Side-chain replacements in a minibinder against peptide deformylase

The target is peptide deformylase from Alphaproteobacteria.

Target sequence: MSKLQMKLCGDLVLREKCAPITEITPEILSTMDEMIGMMRDQSGVGLAAPQVGMLQRFLVMMNPDTEQVFKMINPKIISRSADTSTMEEGCLSVLGPDNLPVYANVTRPASVVVEWTDENGAPQGAEMSGLPARIVQHETDHLDGILFIDYLTPVRREMVMRKVRKHKA

Starting binder sequence: MSILEELKEALEERLRAGKQMSHMHYRNPRFVAFIYKKGDKIKAFVKDLETGEKHVFVFRVRPDDRLELLEAR

The two are predicted to dock like this:
């Protein structure tokens, strides 16, 4: 079995729209377990399928408050609060000097309601706020080819991209 | 100096400088960490880059911006 590799900003796979999952296969389940390992090895809190080269709608994330790990298949944000929050975001696919994620401020809805299918095929739903809400919005964007840098002004995006161009693996 | 001691000092320095700490990555040649501050608590999810071992440290932020270790696992 080959190990997954992290896709980095500039790789076209990160810009593709992922297909819905109609059948939960052993391969999808095994990939989510590998993604959890990759996420933890880089001290990350979320990772979406296209970041490992898979164009299917699944992601993994951890709530850092509870340390609960979520495996989300076909996640969908069904409700967004009217109030917003501005928080720094970084991404394991957007790396600058010293192999460190580049952080920038992004404004998003402060809370969301998300629904998904879990690894056992069961329907799940949750209202999330704070950092967990930020994480799930960031990760579901990946499934539509959206990176957090897309929310930045042109000046701020160029500042991020200067750091990214200095990245050495 | 241990990862715990080095991280504690780096975080205390950042607190004294008044820098933002709600969540961030910290990296040096020895380790990488995700730092998450909520209220008077800081939780650090650490990967030791030399051994591959993982740690979680939980600190309380005292009024003088010193850190009190609550958990290490």
């Amino acid at each position: 079995m080959s190990k997954l590799q992290m896709k980095l900003c500039g790789d076209l796979v990160l810009r593709e729209k992922c297909a819905p999952i109609t059948e939960i296969t052993p391969e999808i389940l095994s990939t989510m377990d590998e993604m959890i390992g990759m996420m933890r090895d880089q001290s990350g809190v979320g990772l979406a399928a296209p970041q490992v080269g898979m164009l299917q709608r699944f992601l993994v994330m951890m709530n850092p408050d509870t340390e609960q790990v979520f495996k989300m298949i076909n996640p969908k944000i069904i409700s967004r609060s009217a109030d917003t929050s501005t928080m720094e975001e970084g991404c394991l696919s957007v790396l600058g000097p010293d192999n460190l994620p580049v952080y920038a401020n992004v404004t998003r809805p402060a809370s969301v309601v998300v629904e998904w299918t879990d690894e056992n095929g069961a329907p799940q739903g949750a209202e999330m706020s704070g950092l967990p809400a930020r994480i799930v919005q960031h990760e579901t964007d990946h499934l539509d080819g959206i990176l957090f840098i897309d929310y930045l002004t042109p000046v701020r995006r160029e500042m991020v991209m200067r750091k990214v161009r200095k990245h050495k693996a | 100096m241990s990862i715990l001691e080095e991280l504690k000092e780096a975080l205390e320095e950042r607190l004294r400088a008044g820098k933002q700490m709600s969540h961030m990555h910290y990296r040096n040649p020895r380790f990488v960490a995700f730092i998450y501050k909520k209220g008077d608590k800081i939780k650090a999810f650490v990967k030791d880059l030399e051994t591959g071992e993982k740690h979680v440290f939980v600190f309380r932020v005292r009024p003088d911006d010193r850190l009190e270790l609550l958990e290490a696992r």

Every structure and binding effect described here is a computational prediction, not a measurement.

The first mutant combines R27E and R73Q and is probably a far worse binder than the starting design. Originally, the binder's R27 rests against the target's L100, and its R73 forms a salt bridge with the target's E67. The mutant cannot be placed reliably on the target. Removing positive charge beside an acidic surface is a plausible cause, though the two effects cannot be separated.

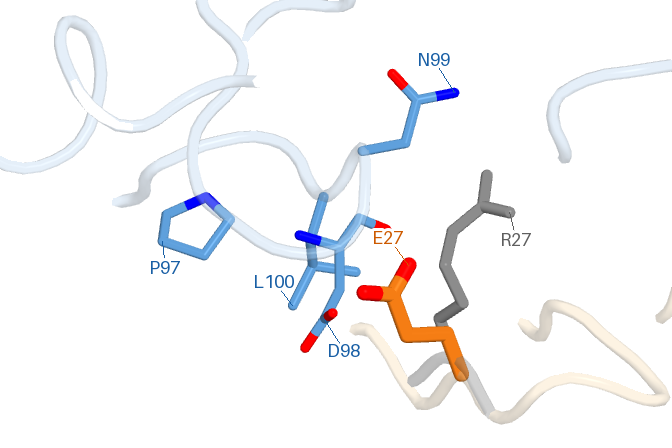
R27E, overlaid on the earlier design's pose near target D98, N99 and L100, with the old side chain gray, the new one orange and target residues blue. These views use one predicted model apiece and draw its polar contacts as dashes; the discussion ignores those that don't recur across predictions.

Mutant H23L with K43S is predicted to lower affinity sharply. Leucine keeps the histidine's contacts with target E88 and L131, trading M87 for Y103. Serine, however, loses the lysine's salt bridge to target E67 and its hydrogen bonds to the backbone of P64 and D65. Its short reach may explain the drop, although binder K54 also loses a salt bridge to target D41.

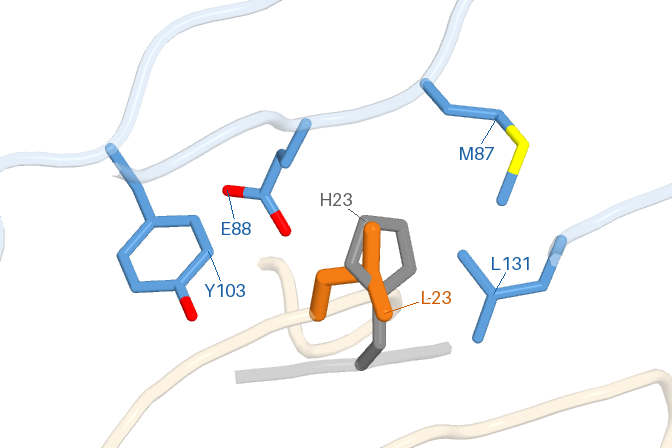
H23L beside target M87, E88, Y103 and L131.

With H23Q and V46P, the modelled complex seems more tightly bound. Like histidine, glutamine hydrogen-bonds to the backbone of target E88, but it leans on Y103 instead of M87 and L131. The neighbouring binder S22 gains hydrogen bonds to E88. Position 46, in a binder strand, only grazes target S43 with either side chain, so any contribution from proline is probably through backbone shape. Both replacements are carried into the new running best.

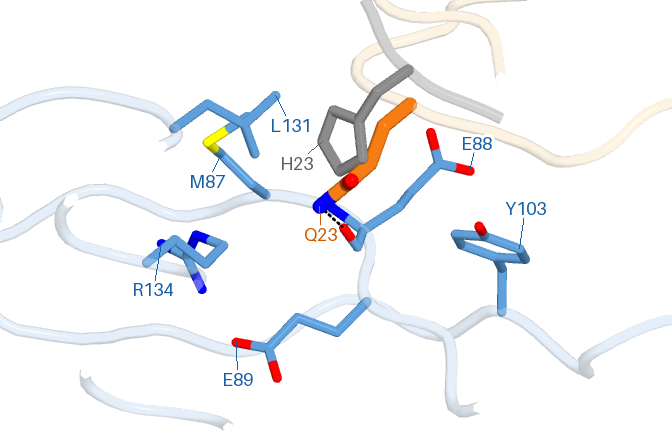
H23Q among target M87, E88, E89, Y103, L131 and R134.

In the Y26H mutant, predicted recognition of the target is intact. Either ring merely brushes target L100, which suggests that the tyrosine supplies little of the interface. Binder Q20 picks up contacts with target E88 and N105 without a clear benefit, and the running best stays.

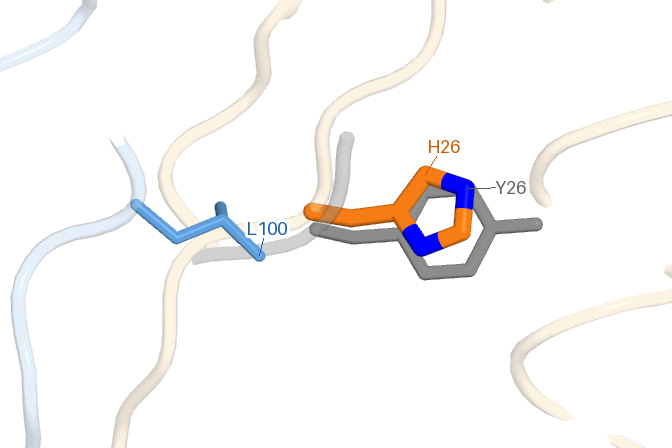
Y26H near target L100.

Introduced together, F34I, Y36N and R73Q give a severely compromised predicted affinity. In the running best, F34 covers target S43, V45, P64 and L131. Y36, on the same binder strand, lies against P64 and L131 and hydrogen-bonds to D65. The mutant has no dependable binding pose. Smaller side chains may leave this largely nonpolar patch uncovered, but R73's salt bridge to target E67 is removed as well.

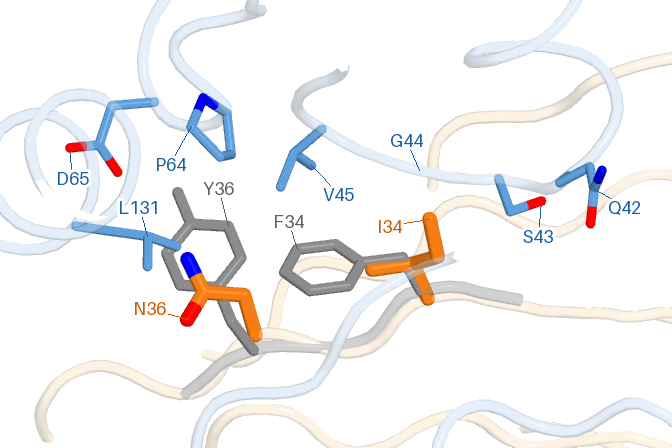
F34I and Y36N, overlaid on the earlier design's pose near target S43, V45, P64, D65 and L131.

The combination S22Y, H25L and K38N is probably a much worse binder. Beforehand, S22 hydrogen-bonds to target E88 and K38 pairs with target D65. H25 nestles against target L100, P101 and Y103, hydrogen-bonding to Y103 and the backbone of Q42 and S43. No convincing complex emerges for the mutant. Leucine's side chain cannot make those bonds, tyrosine is much bulkier than serine and asparagine is uncharged, so any of the three could be responsible.

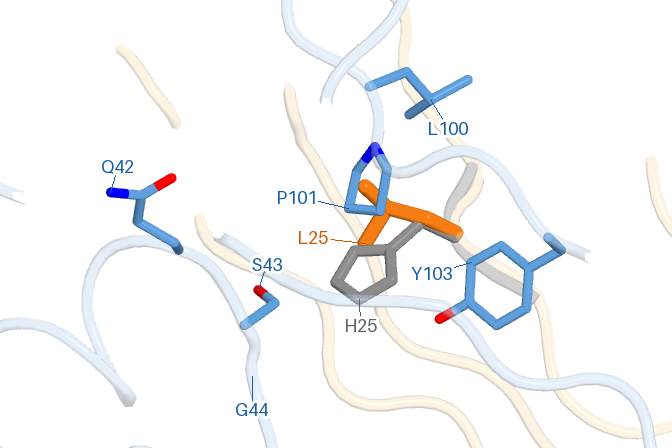
H25L, overlaid on the earlier design's pose near target Q42, S43, L100, P101 and Y103.

Mutant P29E with D65G is predicted to preserve affinity. This D65 is the binder's own, in a strand, while P29 sits in a binder loop. Neither position holds a lasting contact with the target before or after, which probably explains the tolerance. Neither replacement is kept.

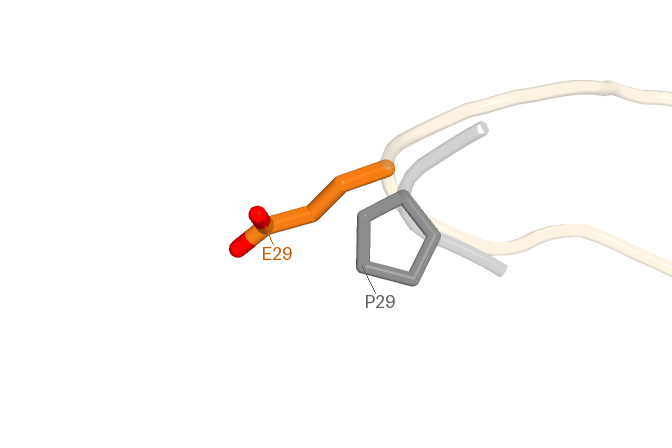
P29E, with no target residue close enough to be drawn.

With Y26W and K38Q, the modelled complex seems more loosely bound. Tryptophan skims target L100 just as tyrosine does. Glutamine gives up the lysine's salt bridge and hardly reaches target D65, and binder S22 loses some of its bonding to target E88. The missing charge pair is the most direct explanation, though the larger ring at 26 may also matter.

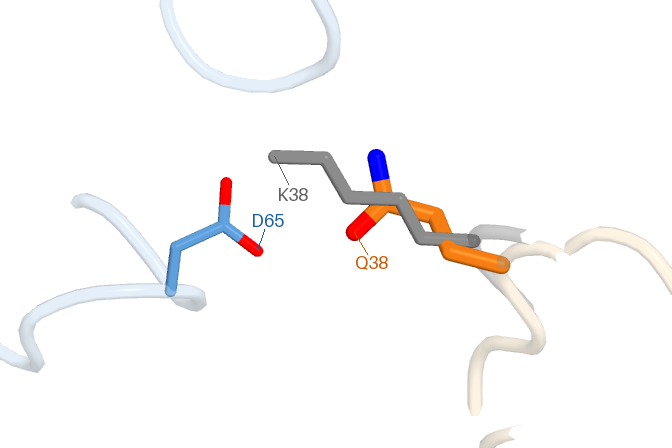
K38Q beside target D65.

In the F34Y and F45H mutant, predicted recognition is far poorer. Tyrosine stays on target S43, V45 and P64 but loses L131. Histidine, in the adjacent binder strand, stays on target P64 and E67 but loses M62, and its hydrogen bonding shifts from S43 to P64. Binder K43 also loses its salt bridge to target E67. Both new rings are more polar and both leave a hydrophobic partner, suggesting that this patch prefers nonpolar rings.

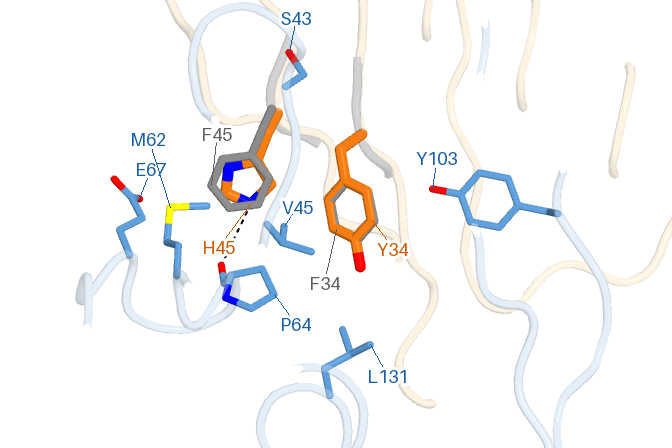
F34Y and F45H among target S43, V45, M62, P64, E67 and L131.

Introduced alone, K47Y improves the predicted affinity. Lysine forms a salt bridge with target D41, whereas tyrosine lies against that residue and hydrogen-bonds to its side chain. Nearby, binder V32 settles against target Q42, and the backbone hydrogen bond to target S43 passes from V32 to F34. The gain may reflect this adjusted fit as much as the ring itself. Y47 joins the running best.

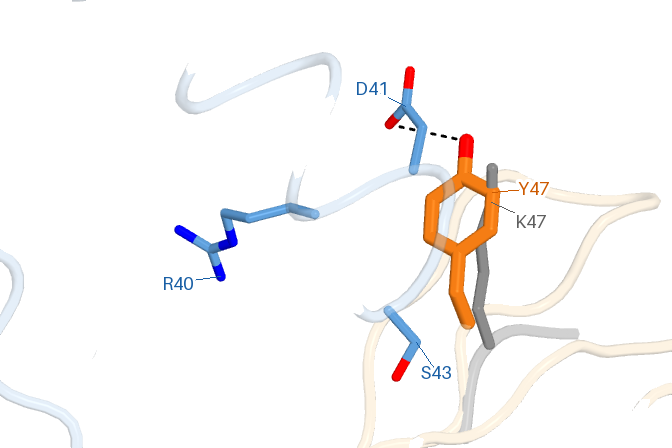
K47Y near target R40, D41 and S43.

The combination Y26H, Y47K and E53K is probably a worse binder. Lysine restores the salt bridge to target D41, and binder V32 and F34 return to their earlier contacts. Position 26 still only brushes target L100, and loop position 53 stays clear of the target. Undoing the previous gain is the likeliest cause, although E53K is not tested separately.

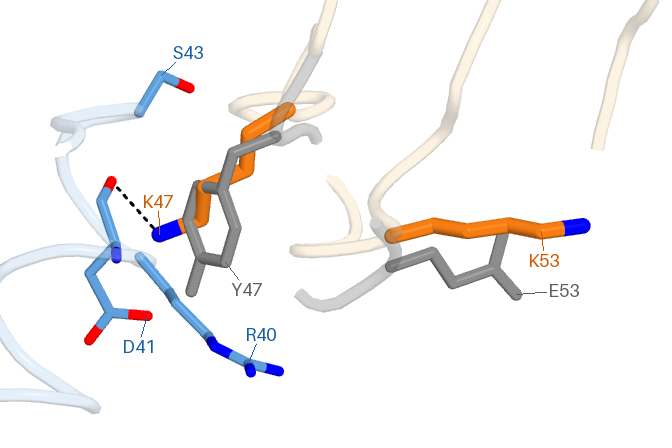
Y47K and E53K, with target R40, D41 and S43.

Mutant P46V is predicted to lower affinity greatly. Proline has no persistent contact with the target, and valine only grazes target S43, but other parts of the binder shift. F34 loses its contact with target P64 and its backbone bond to S43, while V32 and Y47 bond to S43 instead. S22 loses a backbone bond to target E88. Proline restricts backbone geometry, so it probably helps by positioning the residues that do touch the target. It remains in the running best.

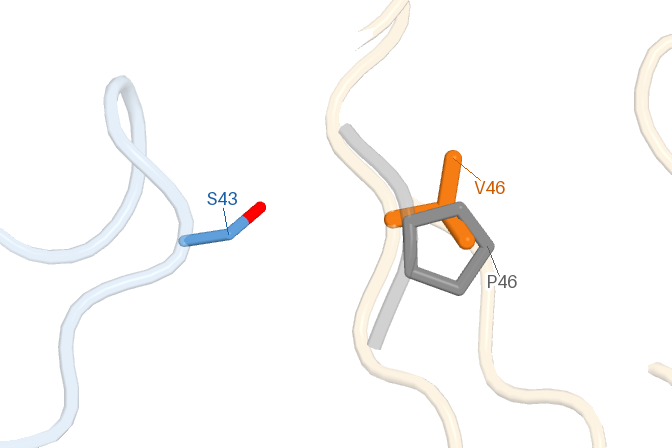
P46V near target S43.

With Y36F, the modelled complex seems less tightly bound. The ring still lies against target P64 and L131, but the hydrogen bonds to target D65 give way to simple contact. Only a hydroxyl has been removed, so this is good evidence that position 36 benefits from a polar tip where the nonpolar patch meets an aspartate.

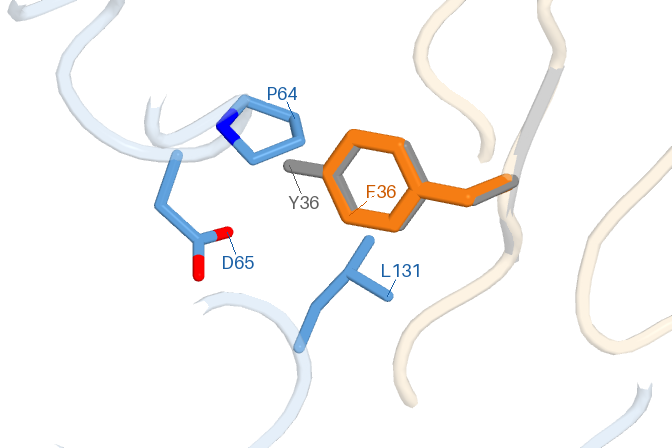
Y36F beside target P64, D65 and L131.

In the mutant carrying P29E, V32I and K54R, predicted recognition is about the same. Position 29 remains away from the target, and isoleucine meets target Q42 as valine does. Arginine, in a binder loop, keeps the lysine's contact with target R40 while bringing like charges close together. The contacts change little, and the running best is unchanged.

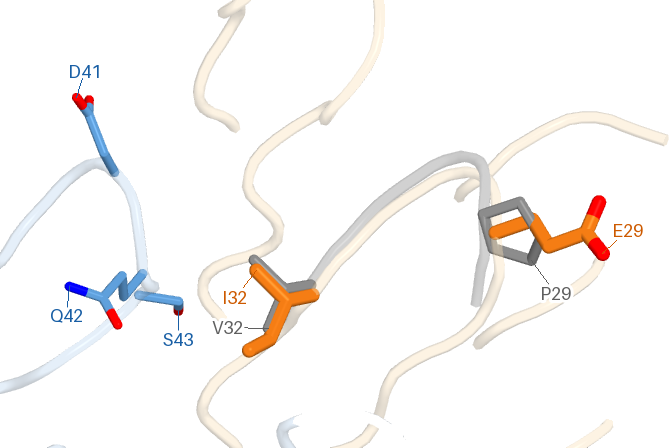
V32I and P29E, with target D41, Q42 and S43.

Introduced as a pair, H25L and K43W leave the predicted affinity badly compromised, with no trustworthy placement on the target. Leucine again removes the histidine ring that links target Q42, S43 and Y103. Tryptophan puts a bulky, neutral group where lysine reaches target E67 and the backbone of P64 and D65. Either loss of polar anchoring could account for the result.

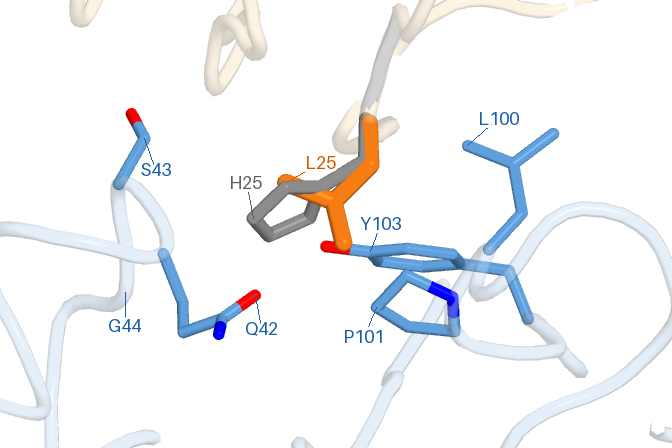
H25L, overlaid on the earlier design's pose beside target Q42, S43, P101 and Y103.

The combination Y47K, K54R and V58I is probably a better binder. Lysine trades the tyrosine's hydrogen bond for a salt bridge with target D41. Arginine lies against target R40 despite their like charges, and strand position 58 stays out of contact. These contacts do not explain the gain. Y47K appears earlier in a mutant predicted to be weaker and K54R in a neutral one, so V58I or the combination may be acting indirectly. All three enter the running best.

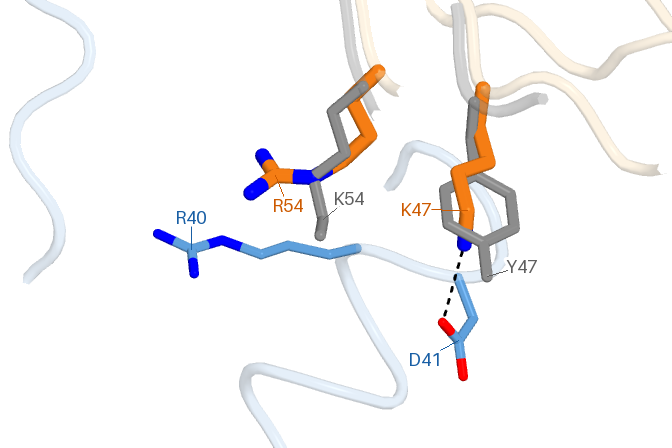
Y47K and K54R beside target R40 and D41.

Mutant R14F with K43R is predicted to lower affinity. Position 14, in the binder's helix, goes from a glancing contact with target E88 to none. Arginine at 43 keeps the positive charge but only rests against target D65, losing the salt bridge to E67 and the bonds to the backbone of P64 and D65. Binder Y36 also loses its bonds to that backbone. The site seems to need lysine's shape as well as its charge, though R14F may contribute. Neither replacement is kept.

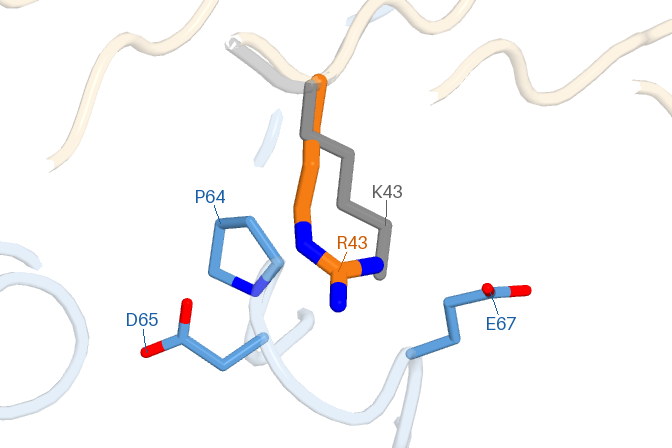
K43R near target P64, D65 and E67.

The best design overall carries H23Q, V46P, K54R and V58I, with position 47 back at lysine. It is predicted to bind far better than the starting design, and its interface is modelled with confidence.

Final binder sequence: MSILEELKEALEERLRAGKQMSQMHYRNPRFVAFIYKKGDKIKAFPKDLETGERHVFIFRVRPDDRLELLEAR

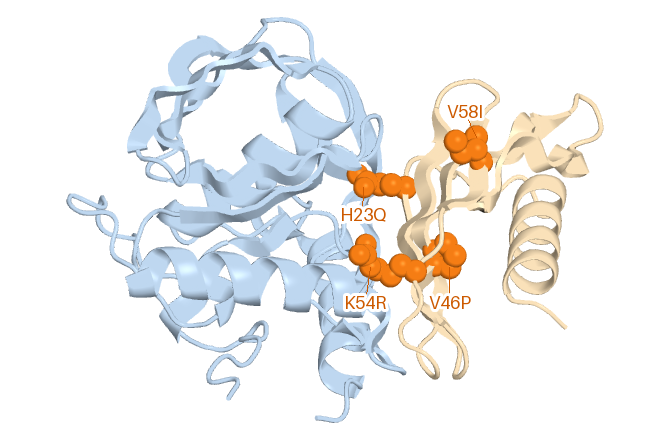
The whole final complex, with the target pale blue, the binder pale orange and side chains that differ from the start as orange spheres.

Against this target, the predictions favor an aromatic centre with well-placed polar groups around it. Binder F34 and F45 cover the patch formed by target V45, M62, P64 and L131, and Y36 adds a ring whose hydroxyl reaches target D65. Binder H25 links the backbone of target Q42 and S43 to Y103, while polar S22 and Q23 hold target E88. Positive side chains meet the acidic residues, with binder K38 at target D65 and binder K43 and R73 at target E67. Opposite target D41, position 47 accepts lysine or tyrosine depending on the surrounding sequence. Proline is favored at 46 although it makes essentially no contact.

The predictions argue against returning 46 to valine or removing the hydroxyl at 36, each tested alone. On the evidence of combined replacements, they also discourage smaller or more polar residues at 34 and 45, leucine at 25, substitutes for lysine at 43, and loss of positive charge at 27, 38 or 73. Histidine at 26, glutamate at 29 and isoleucine at 32 appear tolerated but bring no predicted gain.